Side-chain substitutions in an antibody against a DUF2283 protein

The target was a small DUF2283 domain-containing protein from the TACK group of archaea. Its binding site spanned a basic loop, a pair of neighboring aspartates, a tryptophan on a strand, and a helical stretch that mixed glutamates with hydrophobic residues.

Target sequence: MRVRYDKRHDILYIDVAPGKKARETQPLNDDIFVDLDEEGNIVGIEIWNASENIVEALAEPLIEKVKKSLEKSVMAGKGS

Starting antibody Fv: VH: EVQLVESGGGLVQPGGSLRLSCAASGFIVLLYKVHWVRQAPGKGLEWVGWIFSALGSTDYADSVKGRFTISADTSKNTAYLQMNSLRAEDTAVYYCARLRQRENYWGQGTLVTVSS VL: DIQMTQSPSSLSASVGDRVTITCRASQDVFFRLAWYQQKPGKAPKLLIYSASKLQSGVPSRFSGSGSGTDFTLTISSLQPEDFATYYCQQSFSSNRTFGQGTKVEIK

Modelled complex:
């Protein structure tokens, strides 16, 4: 598995299957694309606007997970 | 709320240097590209460059490459534009901005005048 | 860098007129195009993103169309507050280049 960042276009490429050729690219949404071989196996992932999507994909879920952990600790400490 | 505030503009002679600051609040400068955009009096908008501190990367317009340097102090949540070898054509209002596809935030701008 | 060319550079119009501004990119930018409005002494205001999507709080008289290299901003019925300068900006490349602007003036 190989990862490459194109800073000029803000695109993160994840090469899931090095040496295999992509036949088709399918959008998951406006920014995320999956590269498929002729058999429909995933060979690559493209994340456009990677700087934006990294913040949303990582920072926001981590903050929410920390909040839930703090709420659970407070409830356990009160003996509920 | 997201806010950006530019400072450090003023009058400078040709060949001189000036450092602009962009103090950010409501977001972490480390995690976002911060852009500099300028506008000469009566002229259009010109992109100057950006910094993405998380990856330690920058890029610049050809018109300023080699003369301008963008940096950040993430502990102060502040980006900087160091302008060297200033020319009369660098006279402009300089904006810092957080430019995402769906959300844009701009500072008020700071005026840099390069004149004898 | 991706060059953005706007047309016209200026126009005169009356309140109620339909106004059309075009923008052409020097290479394919897909749908990654934004339109801004700027009034004197103010920072630019985002109107349209992703070529055709209306920013929150922007009146529905503004619309955008196009993809690839050719894009259009339309104001269906010009209002007094719409006299401003309009810029296209490609958002495909991180270097966010702008068109030269189109000044919309009162006739």
């Amino acid at each position: 598995m190989r990862v490459r960042y194109d800073k000029r276009h803000d695109i993160l490429y994840i090469d899931v299957a090095p040496g295999k050729k992509a036949r088709e690219t399918q959008p998951l949404n406006d920014d995320i694309f999956v590269d498929l071989d002729e058999e429909g196996n995933i060979v690559g992932i493209e994340i456009w606007n990677a700087s934006e999507n990294i913040v949303e994909a990582l920072a926001e879920p981590l903050i929410e997970k920390v909040k839930k952990s703090l709420e659970k600790s407070v409830m356990a400490g009160k003996g509920s | 709320e997201v806010q950006l505030v530019e400072s450090g503009g003023g009058l400078v002679q040709p060949g001189g240097s000036l450092r602009l600051s962009c103090a950010a609040s409501g977001f972490i400068v480390l995690l976002y590209k911060v852009h500099w955009v300028r506008q000469a009096p009566g002229k259009g908008l010109e992109w100057v460059g950006w910094i993405f501190s998380a990856l330690g990367s920058t890029d610049y317009a050809d018109s300023v490459k080699g003369r301008f340097t963008i940096s950040a102090d993430t502990s102060k949540n502040t980006a900087y534009l160091q302008m060297n070898s200033l020319r009369a054509e660098d006279t402009a209002v300089y904006y810092c901005a957080r430019l995402r596809q769906r959300e844009n935030y701009w500072g008020q701008g700071t005026l840099v005048t390069v004149s004898s | 860098d991706i060059q953005m060319t706007q047309s016209p550079s200026s126009l005169s119009a009356s309140v109620g007129d339909r106004v059309t501004i075009t923008c052409r990119a020097s290479q394919d930018v897909f749908f990654r195009l934004a339109w801004y409005q700027q009034k004197p002494g103010k920072a630019p205001k985002l109107l349209i993103y992703s070529a055709s999507k209306l920013q929150s709080g922007v009146p529905s008289r503004f619309s955008g169309s196009g993809s690839g290299t050719d894009f259009t901003l339309t104001i269906s019925s010009l209002q007094p507050e719409d006299f401003a300068t309009y810029y296209c900006q490609q958002s495909f490349s991180s270097n966010r280049t702008f068109g030269q602007g189109t000044k919309v003036e009162i006739k």

All structures and binding effects described here were computed, and none was measured. Antibody residues carry H: or L: for the heavy or light chain and are numbered sequentially along each chain, while target residues have no prefix. Each trial was built on, and compared with, the best design so far, called the incumbent.

In the starting model, the heavy chain covered the helical stretch and reached across to Tyr5, Lys7 and Asp10. The light chain gathered around Trp48, engaged Asp30 and Asp31, and laid CDR-L3 along the loop from Lys7 to His9.

1. L:R32I, in CDR-L1, decreased predicted affinity. The arginine had formed a salt bridge with Asp31, hydrogen-bonded to the Asp30 backbone and rested against Trp48. An isoleucine side chain can supply neither polar interaction, which probably accounted for the loss, although the variant could not be placed reliably on the target. The starting design remained the incumbent.

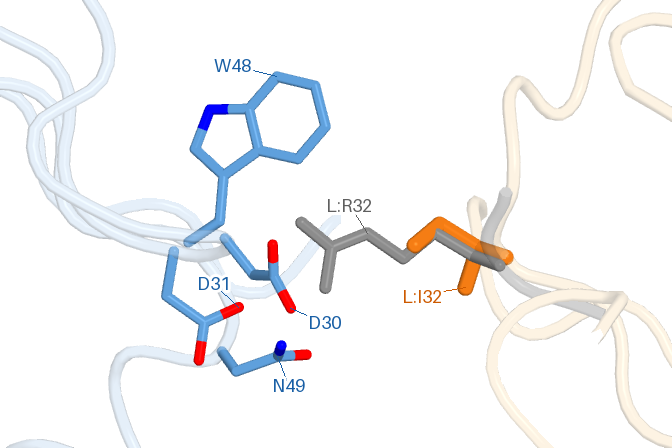
L:R32I is overlaid on the earlier pose near Asp30, Asp31 and Trp48, with the old side chain gray, the new one orange and target residues blue. Only one of the repeated predictions is pictured each time, with dashes for its possible hydrogen bonds; the description keeps to bonds found in a majority of the models.

2. H:R100K, in CDR-H3, left predicted binding about the same. Arginine had paired with both Glu52 and Glu56, whereas lysine paired only with Glu56 while still lying against Glu52. The pose shifted, adding a hydrogen bond from H:Tyr32 to Glu56 and removing that from H:Gln101 to Asn49. Such gains and losses may have cancelled, and the substitution was not kept.

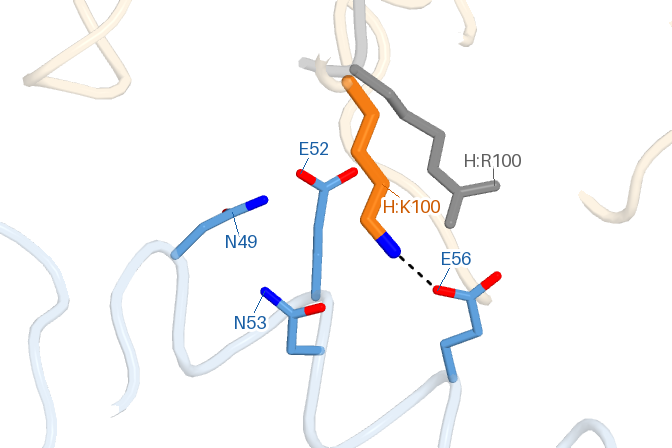
H:R100K is shown beside Glu52 and Glu56, with the old binder overlaid on the new pose.

3. L:S94Q, in CDR-L3, produced a far better predicted binder. Serine had hydrogen-bonded to the backbone of Lys7 and Arg8. The longer glutamine kept the bond to Lys7 and also reached Asp10. As the pose moved, H:Tyr32 gained a hydrogen bond to Glu56 and H:Lys33 engaged Glu52, while H:Arg100 lost its Glu52 salt bridge. Much the same rearrangement had brought no benefit in trial 2, so glutamine's own fit seemed the likelier explanation. This design became the incumbent.

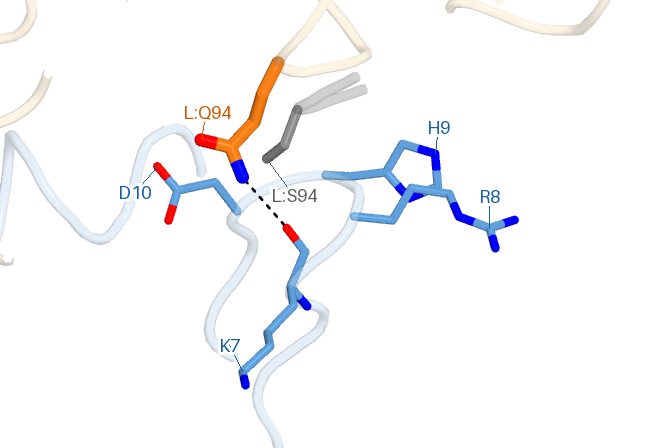
L:S94Q is shown with Lys7, Arg8, His9 and Asp10.

4. H:F52I/L:Q55H/L:S93D/L:Q94S was predicted to bind far worse and was discarded. It undid the preceding substitution and removed the CDR-H2 ring that had covered Ser51, Glu52 and Val55. L:Ser93 had only grazed His9, and L:Gln55 had made no consistent contact. The changes at L:94 and H:52 were therefore plausible causes, but no dependable pose emerged and the individual effects could not be separated.

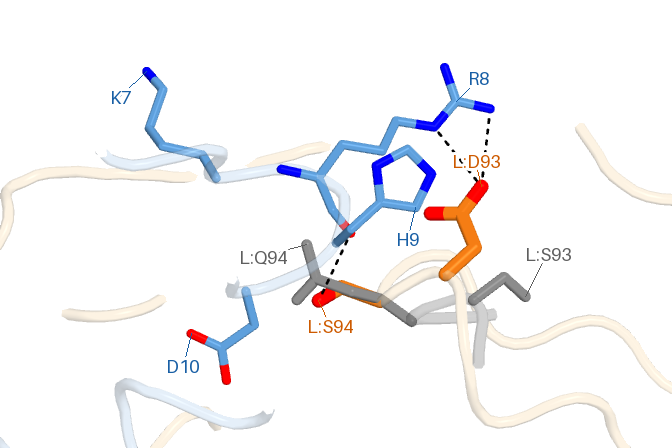
L:Q94S and L:S93D are shown along the segment from Lys7 to Asp10.

5. With H:Y32H/H:R100K/L:F30R, predicted affinity hardly moved. Histidine in CDR-H1 stayed against Glu56 but hydrogen-bonded to Glu52 instead. Lysine reproduced the arginine's contacts with Glu52, Asn53 and Glu56, and the new arginine in CDR-L1 lay against Trp48 as phenylalanine had. Each replacement seemed able to do roughly its predecessor's job, and the incumbent stayed.

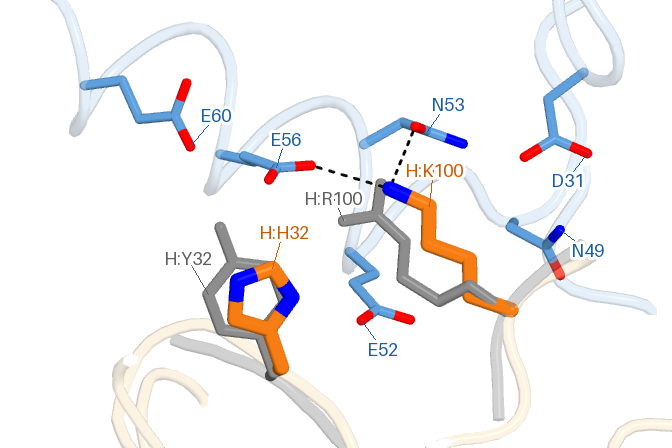
H:R100K and H:Y32H are shown near Glu52, Asn53 and Glu56.

6. H:Q101N, in CDR-H3, was neither favored nor disfavored by the calculation. The shorter amide kept contact with Asp30 and added a hydrogen bond to Asp31. Next door, H:Arg100 gained contact with Asn49 but lost its hydrogen bond to Asn53, suggesting an even exchange. The incumbent was unchanged.

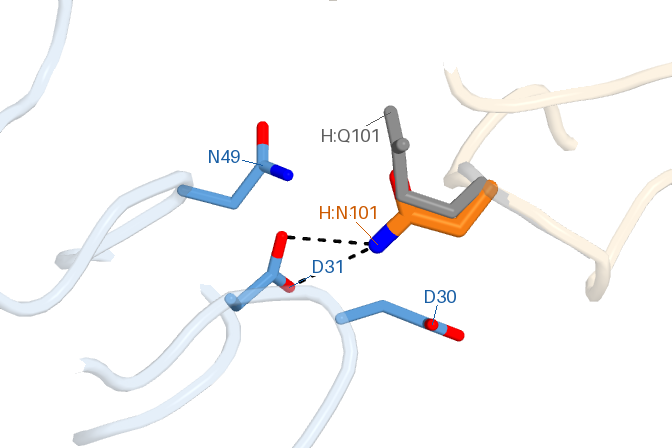
H:Q101N is shown with Asp30, Asp31 and Asn49.

7. H:L31I/H:R100Q/L:F92W/L:S93I gave a poorer predicted binder and was dropped. The hydrophobic replacements all found partners: H:Ile31 met Val55 and Ile63, L:Trp92 retained His9 and Trp48, and L:Ile93 leaned on Arg8 and His9. Neutral H:Gln100, however, lost the Glu56 salt bridge and the Asn53 hydrogen bond, and in the shifted pose H:Tyr32 also left Glu56. The new nonpolar contacts may not have repaid the polar ones lost along this acidic helix.

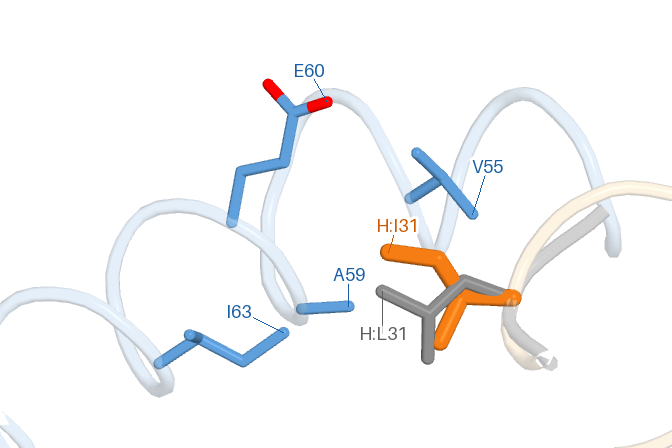
H:L31I is shown near Val55, Ala59 and Ile63, with the old binder overlaid on the new pose.

8. H:F52L/H:A54V/H:R100H/L:F31V sharply decreased predicted affinity, so the incumbent stood. The variant had no trustworthy pose, leaving only the old contacts as evidence. H:Ala54 had touched Val55, and L:Phe31 had lacked a stable partner. Losing the H:Phe52 ring from the helix could have been costly, as could replacing H:Arg100 with a shorter, mostly uncharged histidine opposite Glu56. Neither change was tested alone.

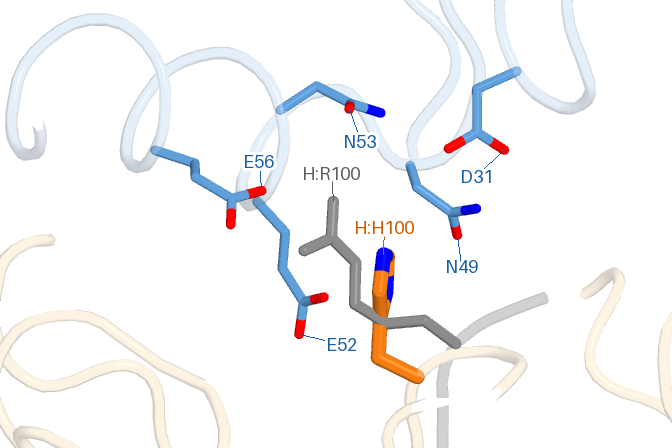
H:R100H is shown among Asp31, Asn49, Glu52, Asn53 and Glu56.

9. H:Y32H/H:R100K/L:F92N was disfavored by the calculation and set aside. Lysine again preserved the arginine's contacts, while histidine lay against Glu56 without a hydrogen bond. In CDR-L3, phenylalanine had been seated against His9 and Trp48, which asparagine only brushed. The same heavy-chain pair had been tolerated in trial 5, pointing to the lost ring as the likely cost in this background, though that trial had also included L:F30R.

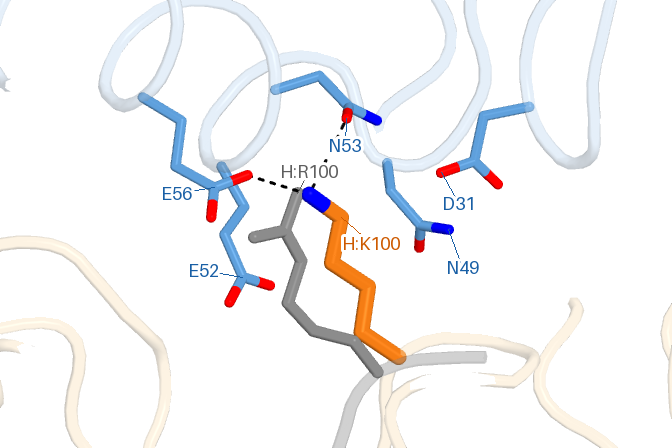
H:R100K is shown near Glu52, Asn53 and Glu56.

10. H:F52Y lowered predicted affinity and was not retained. Tyrosine covered Ser51, Glu52 and Val55 just as phenylalanine had, so the local contacts did not explain the result. Elsewhere, contacts with Ile63 and Asp31 appeared, but H:Lys33 lost its Asp10 salt bridge and its backbone hydrogen bond to Glu52, and H:Tyr32 lost its bond to Glu56. Accommodating the extra hydroxyl may have disturbed this polar network.

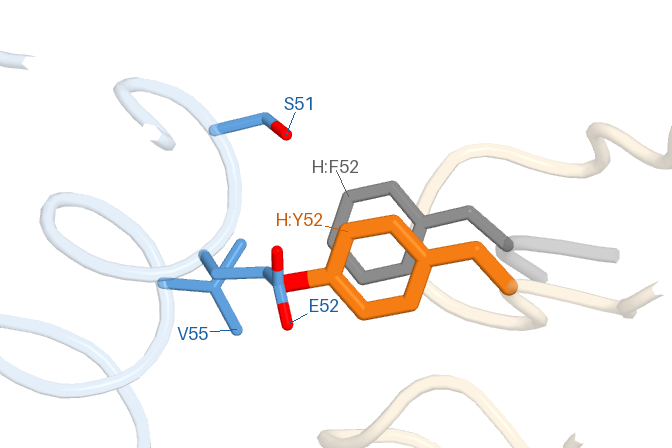
H:F52Y is shown against Ser51, Glu52 and Val55.

11. H:Y32H/H:Q101N/L:F92Y/L:R96F increased predicted affinity, and all four substitutions were carried forward. H:Asn101 again bonded to Asp31, and L:Tyr92 maintained the aromatic contact with His9 and Trp48, although H:His32 only skimmed Glu52 and Glu56. H:Arg100 gained a salt bridge with Asp31, and L:Gln94 met His9. Neither residue at L:96 contacted the target consistently, so any effect there was presumably indirect. Fuller engagement of Asp31 may have helped, but no single substitution could be credited.

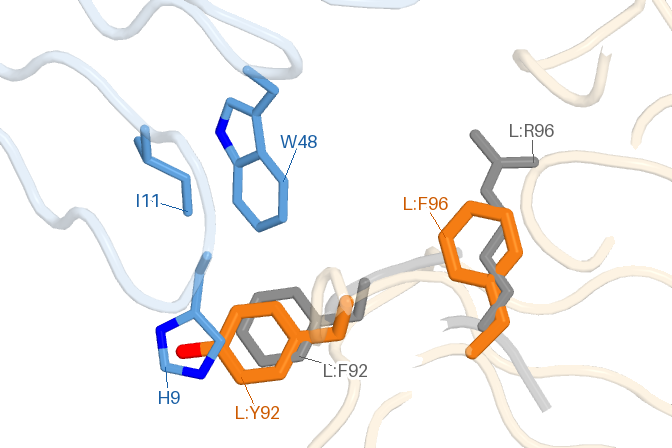
L:F92Y and L:R96F are shown with His9, Ile11 and Trp48.

12. L:F30R/L:Y92N/L:S93E was predicted to bind better and became the incumbent. L:Arg30 kept the phenylalanine's contact with Trp48, extended to Ile11 and hydrogen-bonded to Tyr13. L:Glu93 formed a salt bridge with Arg8, which serine had scarcely reached. Meanwhile, L:Arg32 left Asp30 and Asp31 for the His9 backbone. Asparagine at L:92 again gave up the close fit against His9 and Trp48, but here the new interactions around it may have outweighed that loss.

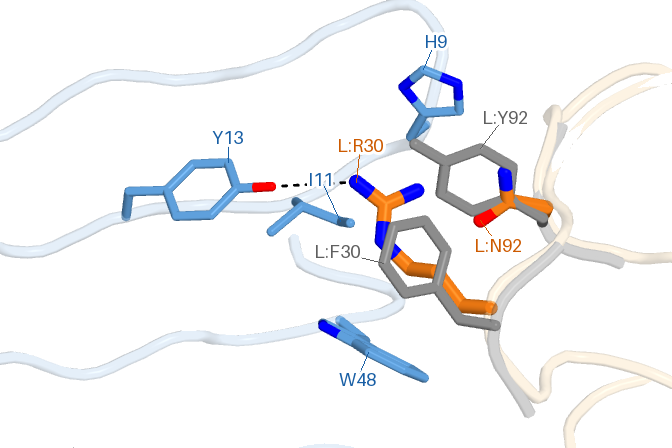
L:F30R and L:Y92N are shown with His9, Ile11, Tyr13 and Trp48.

13. H:K33S, in CDR-H1, made a poorer predicted binder, and the lysine was kept. Serine preserved the backbone hydrogen bond to Glu52 and added another bond to that residue, but the Asp10 salt bridge disappeared. The bonds from L:Arg30 to Tyr13 and from L:Gln94 to Lys7 went too. New salt bridges from H:Arg98 to Glu52 and Glu56 evidently did not compensate, suggesting that a positive charge mattered specifically at Asp10.

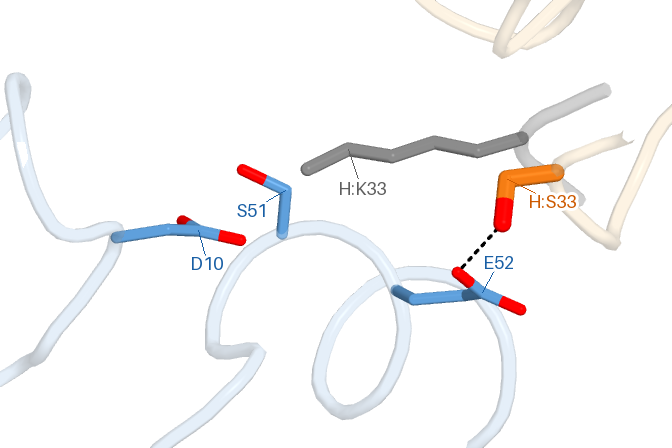
H:K33S is shown with Asp10, Ser51 and Glu52.

14. L:K53R/L:E93T/L:Q94P was predicted to bind worse and was not adopted. In CDR-L2, arginine conserved the lysine's charge yet lost its Asp30 salt bridge, making only glancing contact with Pro27. Threonine gave up the pairing with Arg8. Proline, which has neither a backbone NH nor a polar side chain, lost the hydrogen bonds to Lys7 and Arg8. The salt bridge from H:Lys33 to Asp10 also broke, so several losses could have contributed.

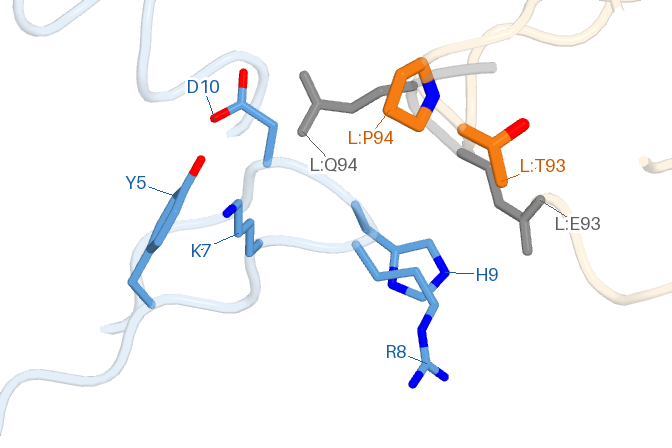
L:Q94P and L:E93T are shown near Lys7, Arg8, His9 and Asp10.

15. H:A54V, in CDR-H2, made no appreciable difference to predicted affinity. Valine touched Val55 as alanine had, and its extra bulk found no new partner. Elsewhere, L:Arg32 gained a hydrogen bond to Asn49 while H:Lys33 lost its backbone bond to Glu52. The incumbent kept its alanine.

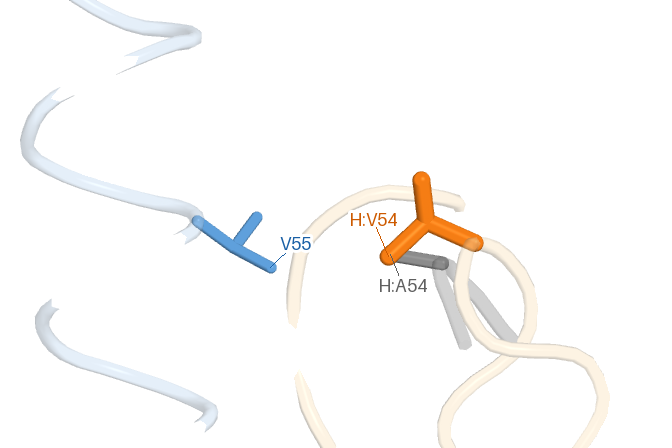
H:A54V is shown beside Val55.

The best design overall came from trial 12 and carried H:Y32H/H:Q101N/L:F30R/L:F92N/L:S93E/L:S94Q/L:R96F relative to the start. It was a far better predicted binder than the starting antibody, although its interface was modelled with only moderate confidence.

Final sequence: VH: EVQLVESGGGLVQPGGSLRLSCAASGFIVLLHKVHWVRQAPGKGLEWVGWIFSALGSTDYADSVKGRFTISADTSKNTAYLQMNSLRAEDTAVYYCARLRNRENYWGQGTLVTVSS VL: DIQMTQSPSSLSASVGDRVTITCRASQDVRFRLAWYQQKPGKAPKLLIYSASKLQSGVPSRFSGSGSGTDFTLTISSLQPEDFATYYCQQSNEQNFTFGQGTKVEIK

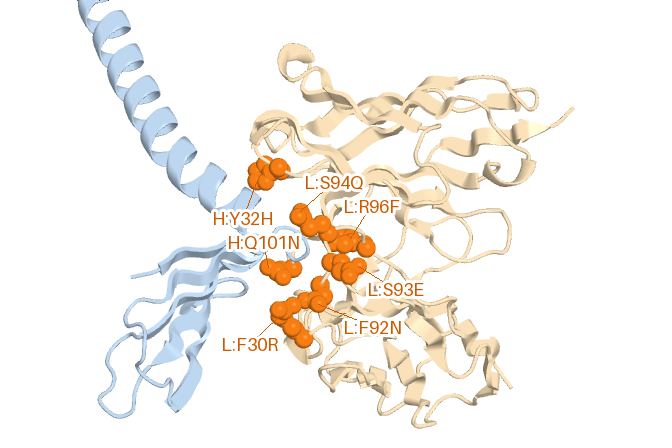
The final complex is shown with the target pale blue, the binder pale orange and the side chains that differ from the start as orange spheres.

Along the target's basic loop, the predictions favored glutamine at L:94, which bonded to the backbone while reaching Asp10, and lysine at H:33 to pair with that aspartate. Single substitutions supported both choices. Glutamate at L:93 opposite Arg8 and arginine at L:30 across Ile11, Tyr13 and Trp48 were favored as part of a combination. Only alongside them did losing the aromatic ring at L:92 appear affordable.

On the helix, the calculations favored phenylalanine at H:52 and a long, positive side chain at H:100 facing Glu52 and Glu56, where arginine and lysine performed similarly. Either alanine or valine at H:54 suited Val55. Around Asp30 and Asp31, the preferred model placed positive charges and hydrogen-bond donors, including L:Lys53, H:Arg100, H:Asn101 and H:Arg102.

The predictions argued against isoleucine in place of L:Arg32, serine at H:33 and tyrosine at H:52. With less certainty, because the substitutions came in groups, they also disfavored aliphatic residues at H:52, loss of charge at H:100 and proline at L:94. Overall, they favored well-placed charges and hydrogen bonds around the existing contacts with Trp48 and Val55 over added hydrophobic bulk.